The target was a protein from Microlunatus annotated as "Polyketide cyclase / dehydrase and lipid transport", possibly a single domain of it.

Target sequence: MSISTGPSLTAIEAETFIRADPARIAAALADPAWQAQWAGGLRLLPYDDRGVEGVRAVVTGLLTGSCEWWIEARPGGGAVIHFWLRTRPPRRDWLRNGPLAGRRDLLHRRNAGRRWRTAMFGLKDELEGSTAFPARTRGSS

Starting minibinder sequence: MRRRRRWIRFRGKRNDAESVIEFVKRLIKVIRQLLEEGGDNIDPEEIIEVLEVIIEDHLEDQEEDQ

Co-folded model of the target and the binder:
């Protein structure tokens, strides 16, 4: 009956273009070592995996919700990666989280979004500069 | 440009008329993954929260198709 339209202030969105083969992008996004760069403290449980087109997953851990990335191949090459993260406080923790749970959730959510963007720019640099080999020589600097 | 968010386009492609059985298969897959990763320490309320998230995503996909 009444329409409840809680504004989705819980959503984080990001879009990044990477000039690389969509299959390489999909493999990188699915790599647990790469995922650890943005999803630390979170567990991702994929429940809709469409291969090179993208993944939708449940998020648990420091945040509870869902995330999704969609790899939109572009006709001229490369792809746009669309990321969505939508979260809410976990119900089982309401006694422990108290009235400030929303504030902590907001901070963790913003941190995850920022880390996604940072990890994504690093991936963009790596894939677009693919002639560079992973060398062990971190030489001088 | 258009009336819908981009994540809705991805979700809309998934929600064709025969999606109920596929939806249930996805629920089962997630529960199995939780049981495999959590072992004997699975909190039943965590399972409920995960199911609620998936159901809410599914219902939002249906609303956008209306």
């Amino acid at each position: 009956m009444s329409i409840s339209t809680g504004p989705s202030l819980t959503a984080i969105e990001a879009e990044t273009f990477i000039r690389a083969d969509p299959a390489r992008i999909a493999a990188a996004l699915a790599d647990p070592a790469w995922q650890a760069q943005w999803a630390g403290g979170l567990r991702l449980l994929p429940y809709d995996d469409r291969g090179v087109e993208g993944v939708r997953a449940v998020v648990t851990g420091l945040l509870t919700g869902s995330c999704e990335w969609w790899i939109e191949a572009r006709p001229g090459g490369g792809a746009v990666i669309h990321f969505w993260l939508r979260t809410r406080p976990p119900r089982r923790d309401w006694l422990r989280n108290g009235p400030l749970a929303g504030r902590r959730d907001l901070l963790h959510r913003r941190n995850a979004g920022r880390r996604w963007r940072t990890a994504m720019f690093g991936l963009k640099d790596e894939l677009e500069g693919s002639t560079a080999f992973p060398a062990r020589t971190r030489g001088s600097s | 440009m258009r009336r819908r968010r981009r994540w809705i386009r991805f979700r809309g492609k998934r929600n064709d008329a025969e999606s109920v059985i596929e939806f249930v298969k996805r629920l089962i897959k997630v529960i199995r993954q939780l049981l495999e990763e959590g072992g004997d320490n699975i909190d039943p309320e965590e399972i409920i929260e995960v199911l609620e998230v998936i159901i809410e995503d599914h219902l939002e996909d249906q609303e956008e198709d209306q």

No experimental data stand behind these structures or binding outcomes; all are computed predictions.

The first mutation, E46→S in the binder's third helix, left predicted target engagement comparable to that of the starting design. The glutamate had formed a salt bridge with target R43, whereas serine found no steady partner. The pose shifted, and new contacts, including a salt bridge from binder R26 to target D48, may have compensated. The starting design was kept.

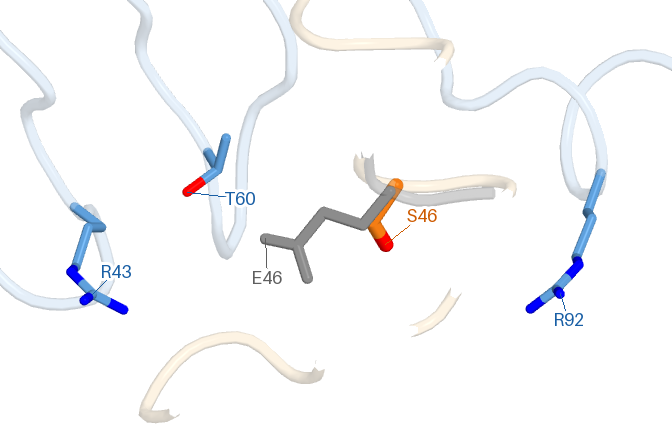
E46→S near target R43, T60 and R92, with the old side chain in gray, the new one in orange and target residues in blue. Only one of the repeated predictions is pictured each time, with dashes for its possible hydrogen bonds; the description keeps to bonds found in a majority of the models.

With E49→L swapped in, the binder was predicted to bind much like the starting design. In helix 3, E49 had rested against target P90 and R91 and hydrogen-bonded to the R91 backbone. Leucine, whose side chain cannot make that bond, lay against target T64 and R88 instead. The trade was apparently even and was not adopted.

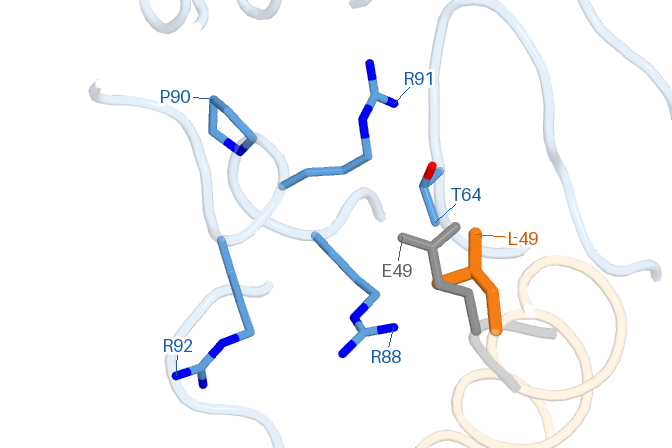
E49→L with target T64, R88, P90 and R91.

In silico, the affinity of the E49→A design was also on par with the start. Alanine gave up the contacts with target P90 and R91 and only grazed T64, which suggests that the glutamate's net contribution was modest in this background. E49 stayed.

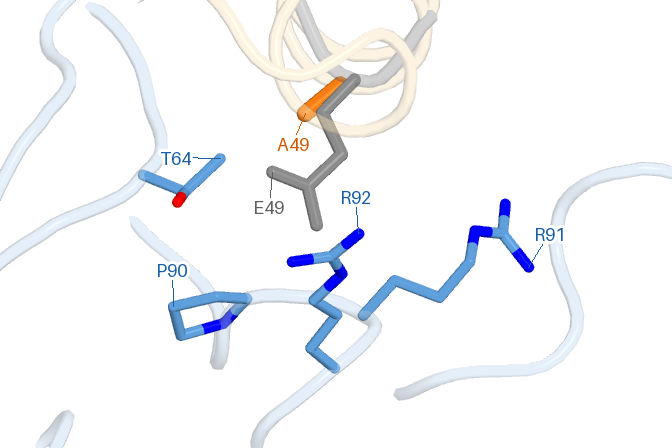
E49→A beside target T64, P90, R91 and R92.

For R11→H + V53→T, predicted binding came out level with the starting design, and neither mutation was kept. Binder position 11, in helix 1, was peripheral with either residue. In helix 3, threonine, similar to valine in shape but polar, stayed against target G65 and S66 while losing V58. The salt bridge from binder E52 to target R88 also went, at no evident cost.

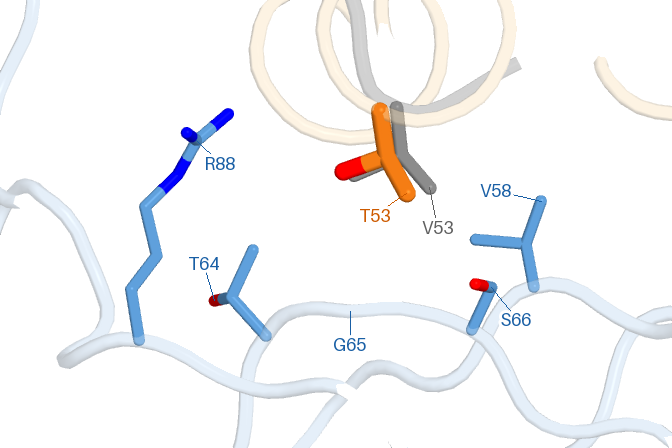
V53→T among target V58, G65, S66 and R88.

Carrying R11→L + R14→E, the binder formed a modelled interaction that roughly matched the starting one. Loop residue R14 had paired with target D48 while sitting near the like charge of R50, so losing both may have been a wash. Glutamate made no lasting contact, and L11 only brushed target R50. The pose moved, pairing binder R26 with target D48 and binder E52 with target R91. The start remained the best design so far.

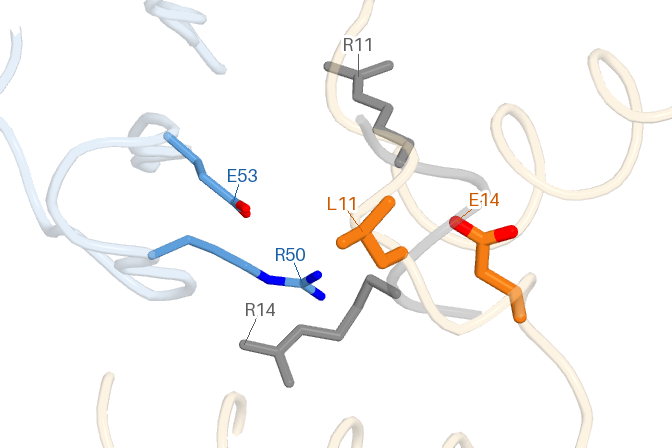
R11→L + R14→E near target R50 and E53, with the old binder laid onto the new pose.

Altering helix 1 by W7→I + F10→L + R11→Y left the predicted grip about as it was. Binder F10 had touched target R50, G54, E68 and W70, of which leucine retained only W70. I7 held target W84 but lost E13. New packing of binder Y11 against target R50, and binder I8 against target W84, may have made up the difference. The set was not carried forward.

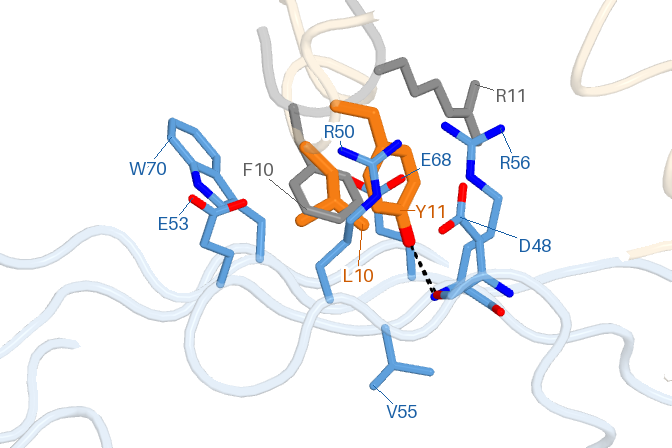
F10→L and R11→Y with target R50, R56, E68 and W70.

The effect of D57→A was to improve predicted engagement over the start. This helix 3 aspartate had looked well placed, hydrogen-bonding to target Y47 and S66 and pairing with R86, while alanine simply sat against Y47. A partly buried carboxylate must shed water, and those bonds may not have repaid the cost. Binder E49 also gained a hydrogen bond to target T64. This became the best design so far.

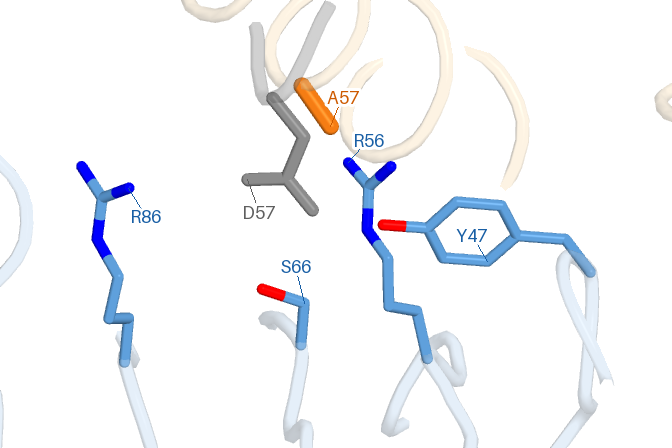
D57→A among target Y47, R56, S66 and R86.

Swapping F10→M + K13→F + R26→H + A57→Y into that design gave a far weaker predicted binder. Methionine kept only target W70 from the phenylalanine's broad patch, while H26 still engaged target Y47. F13 reached target D48, R50 and R56, and Y57 lay against target R56, E68 and R86, hydrogen-bonding to E68. The pose shifted, perhaps to accommodate the added bulk, but no single mutation could be blamed. All were discarded.

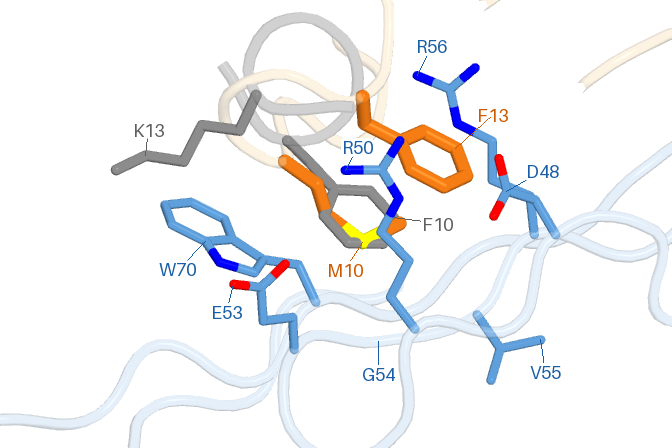
F10→M and K13→F with target D48, R50, R56 and W70.

The computed affinity of the F10→K design improved over the best design so far, and the lysine was kept. It exchanged the phenylalanine's extensive packing, and a backbone hydrogen bond to target R50, for a salt bridge with target E53. Binder R3 also engaged target W70 and E72, despite approaching R74. Pairing with these acidic residues seems to have suited helix 1 better than having a ring at position 10.

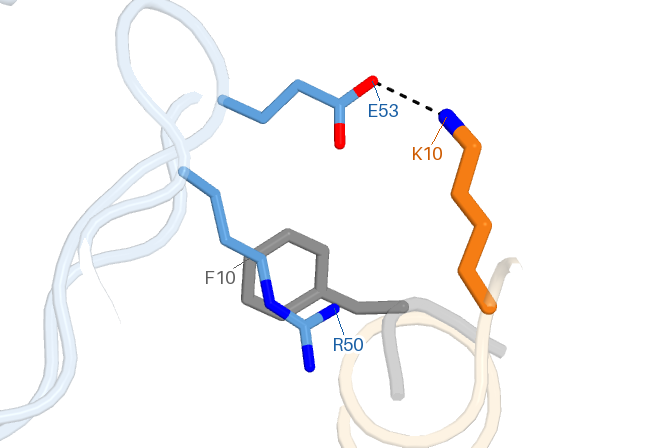
F10→K near target R50 and E53, with the old binder superimposed on the new pose.

When binding was modelled for V50→I, the result was a loss relative to the best design so far. In helix 3, valine had touched target L45 and V58, but isoleucine held only V58, and binder E45 and E49 lost their packing against target R91. The extra carbon probably fitted poorly and nudged the helix. Valine was retained.

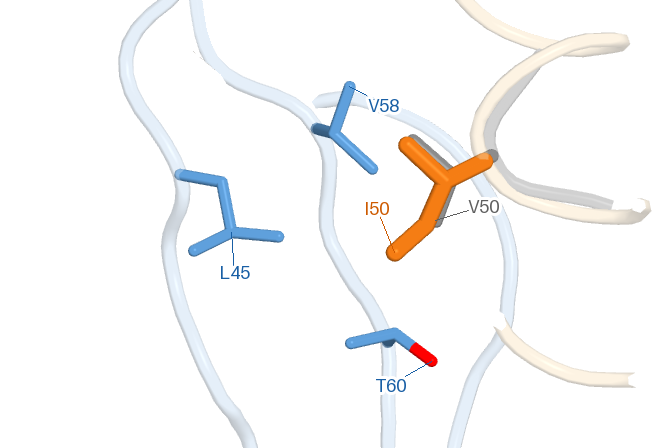
V50→I facing target L45, V58 and T60.

With E46→D, the binder's predicted interaction was weaker than that of the best design so far. Glutamate had bridged to target R43 and hydrogen-bonded to T60, whereas the shorter aspartate paired with target R92. Since serine had been tolerated earlier, losing R43 cannot readily explain this alone. Perhaps the T60 bond now mattered, or the redirected charge was unhelpful. E46 stayed.

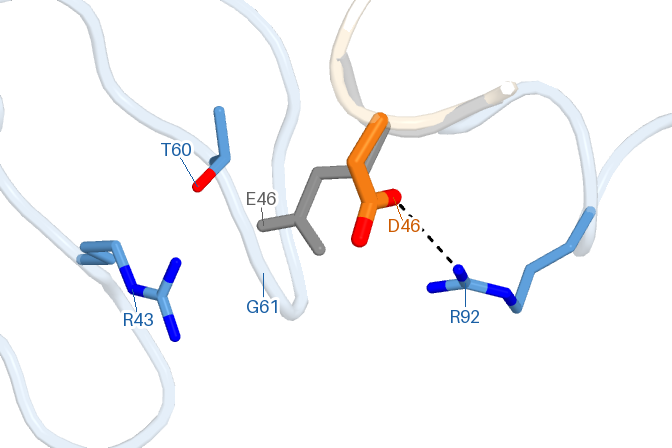
E46→D with target R43, T60, G61 and R92.

The binder was next altered by M1→G + K29→R + E37→R + V53→T, and its predicted grip was essentially unchanged. In helix 2, R37 gave up the salt bridge to target R43 but hydrogen-bonded to the L44 backbone, while R29 bonded to the backbone of target Y47, plausibly balancing the loss. T53 preserved valine's contacts with target V58 and G65, and position 1 had no steady partner. None was adopted.

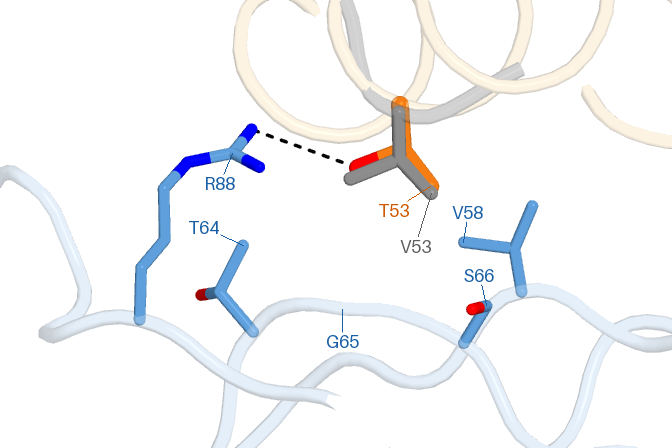
V53→T beside target V58, T64, G65 and S66.

R26→P reduced predicted engagement relative to the best design so far and was dropped. Arginine had lain along target Y47 and D48, forming a salt bridge with the latter, and proline retained only Y47. Proline also lacks the amide hydrogen that a helix uses, so distortion of helix 2 may have added to the cost.

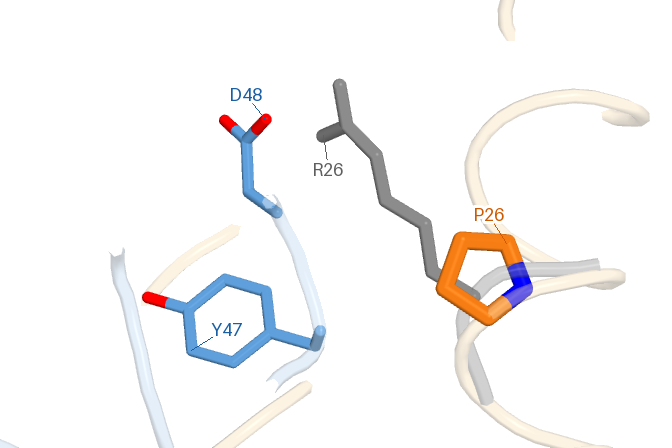
R26→P next to target Y47 and D48.

With E45→D + I54→L swapped into helix 3, the design ended up a stronger predicted binder, and both were carried forward. D45 stayed against target R91 but lost the salt bridge, while L54 kept target V58 and added Y47. Better hydrophobic packing by leucine is a plausible explanation, although the mutations were not tried separately.

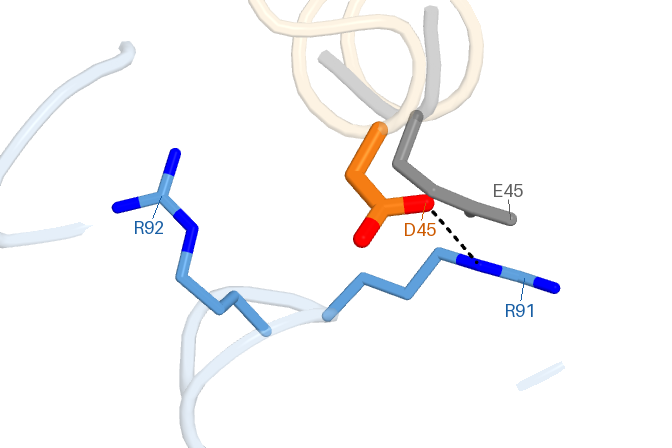
E45→D alongside target R91 and R92.

In silico, R2→S + R11→G + V53→I raised affinity further and became the best design so far. Isoleucine kept target V58 and G65 and extended to T64, perhaps covering that surface more fully. S2 made no steady contact and G11 only skimmed target R50, yet binder R4 gained packing against target R86, and binder W7 against target E53. The benefit could therefore have come from helix 1, helix 3 or both.

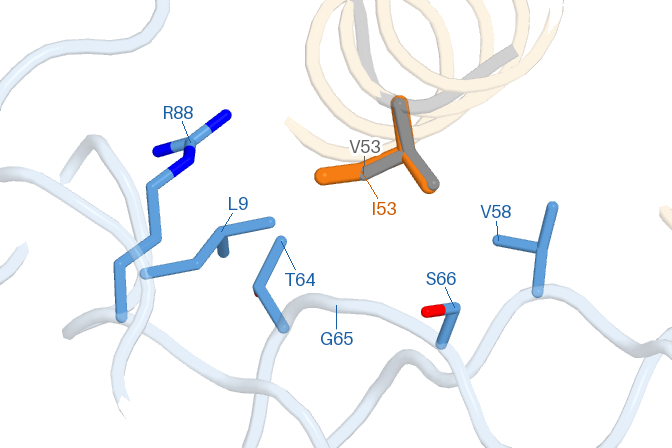
V53→I among target L9, V58, T64 and G65.

For W7→F + I8→L, predicted binding fell below the best design so far, and the pair was set aside. Binder W7 had by now spread across target R50, E53, G54, R56, W70 and W84, whereas phenylalanine reached only W70. Both mutated positions lost backbone hydrogen bonds to target R50, and binder R4 lost its salt bridge to target E68. The large indole probably anchored helix 1, though L8 may have shared responsibility.

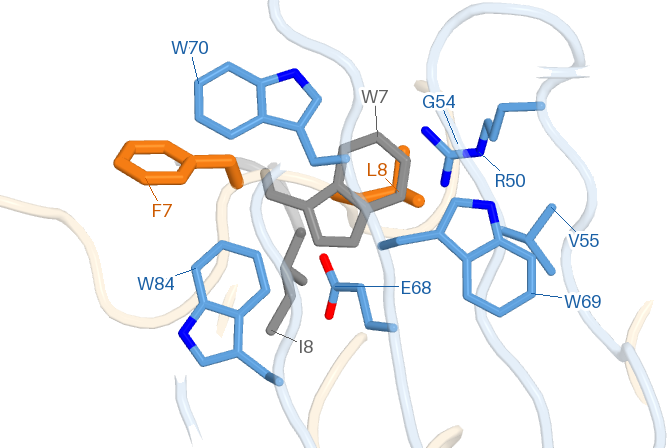
W7→F + I8→L with target R50, E68, W70 and W84.

Carrying I53→K, the binder formed a far weaker modelled interaction than the best design so far. Lysine still touched target V58 and G65 but lost T64, and the salt bridge from binder E52 to target R88 disappeared. Neutral threonine had been tolerated here, so the likely problem was a positive charge on a largely nonpolar patch near target R88. Isoleucine stayed.

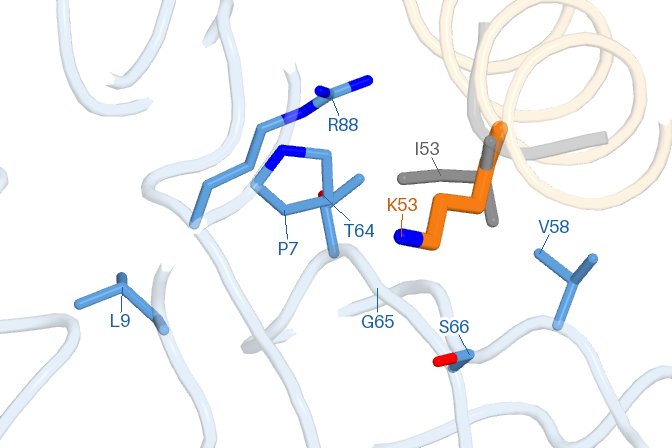
I53→K amid target L9, V58, T64, G65 and R88.

Changing the binder by R3→Q + G38→Q + A57→Y loosened its predicted grip, and the set was not kept. Positions 3 and 38 made only glancing contacts before and after. Tyrosine reached target L9 and hydrogen-bonded to S66, so the contacts did not explain the loss. Both designs containing Y57 fared worse, which hinted that bulk was unwelcome there, but neither isolated it.

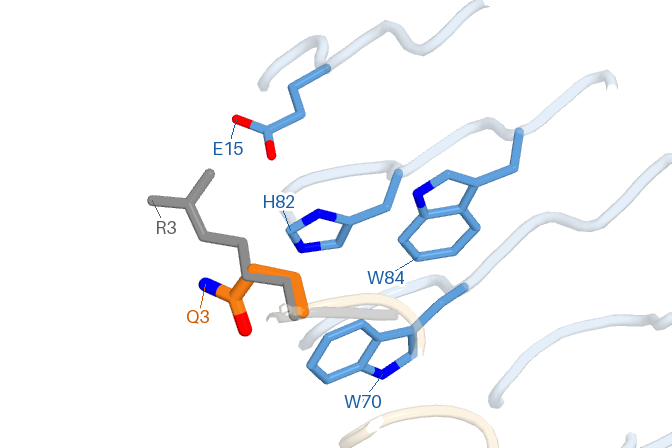
R3→Q near target E15, W70, H82 and W84.

Together, L27→V + I48→L + E49→D + V50→A improved predicted engagement over the best design so far and were kept. D49 preserved the glutamate's contacts with target T64, P90 and R91 and added a salt bridge to R91, against which binder L48 now settled. Binder D43 also paired with target R92. A50 only grazed target V58 and T60, and V27 had no steady target contact. A smaller residue at 50 may have let helix 3 seat better, consistent with the loss on isoleucine, but the credit belonged to the set.

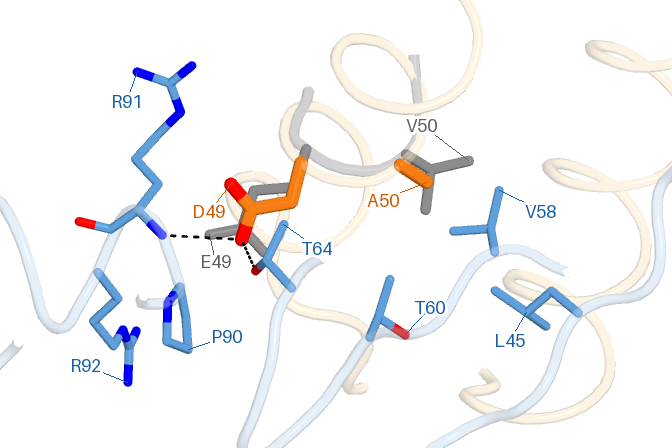
E49→D and V50→A with target V58, T60, T64, P90 and R91.

That design was the best overall, with a confidently modelled interface and predicted binding far better than the start. It carried R2→S + F10→K + R11→G + L27→V + E45→D + I48→L + E49→D + V50→A + V53→I + I54→L + D57→A.

Final sequence: MSRRRRWIRKGGKRNDAESVIEFVKRVIKVIRQLLEEGGDNIDPDEILDALEILIEAHLEDQEEDQ

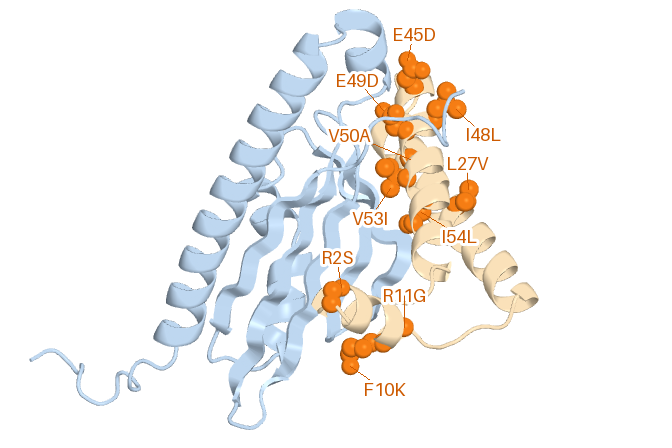
The whole final complex, with the target in pale blue, the binder in pale orange and side chains that differ from the start as orange spheres.

The predictions favored a nonpolar center, with binder V30, L34, I53 and L54 covering the target surface around L45, Y47, V58 and G65. Beside it they preferred small residues: alanine at binder position 57 and, less certainly, at 50. Around that center they favored acidic side chains facing the target's arginines, with binder E37 and E46 at R43, D43 at R92, D49 and E52 at R91, E52 and E56 at R88, E60 at R86 and D61 at R56. Helix 1 did best with tryptophan at 7 against target W70 and W84, flanked by basic residues: K10 for target E53, R3 for target E15 and E72, and R4 for target E68. In helix 2, R26 served target Y47 and D48.

In the binder, the predictions argued most strongly against lysine at 53, and also against proline at 26, isoleucine at 50 and shortening E46 to aspartate. On the weaker evidence of combined mutations, they disfavored tyrosine at 57 and a smaller ring at 7 once the tryptophan had settled into its broad site.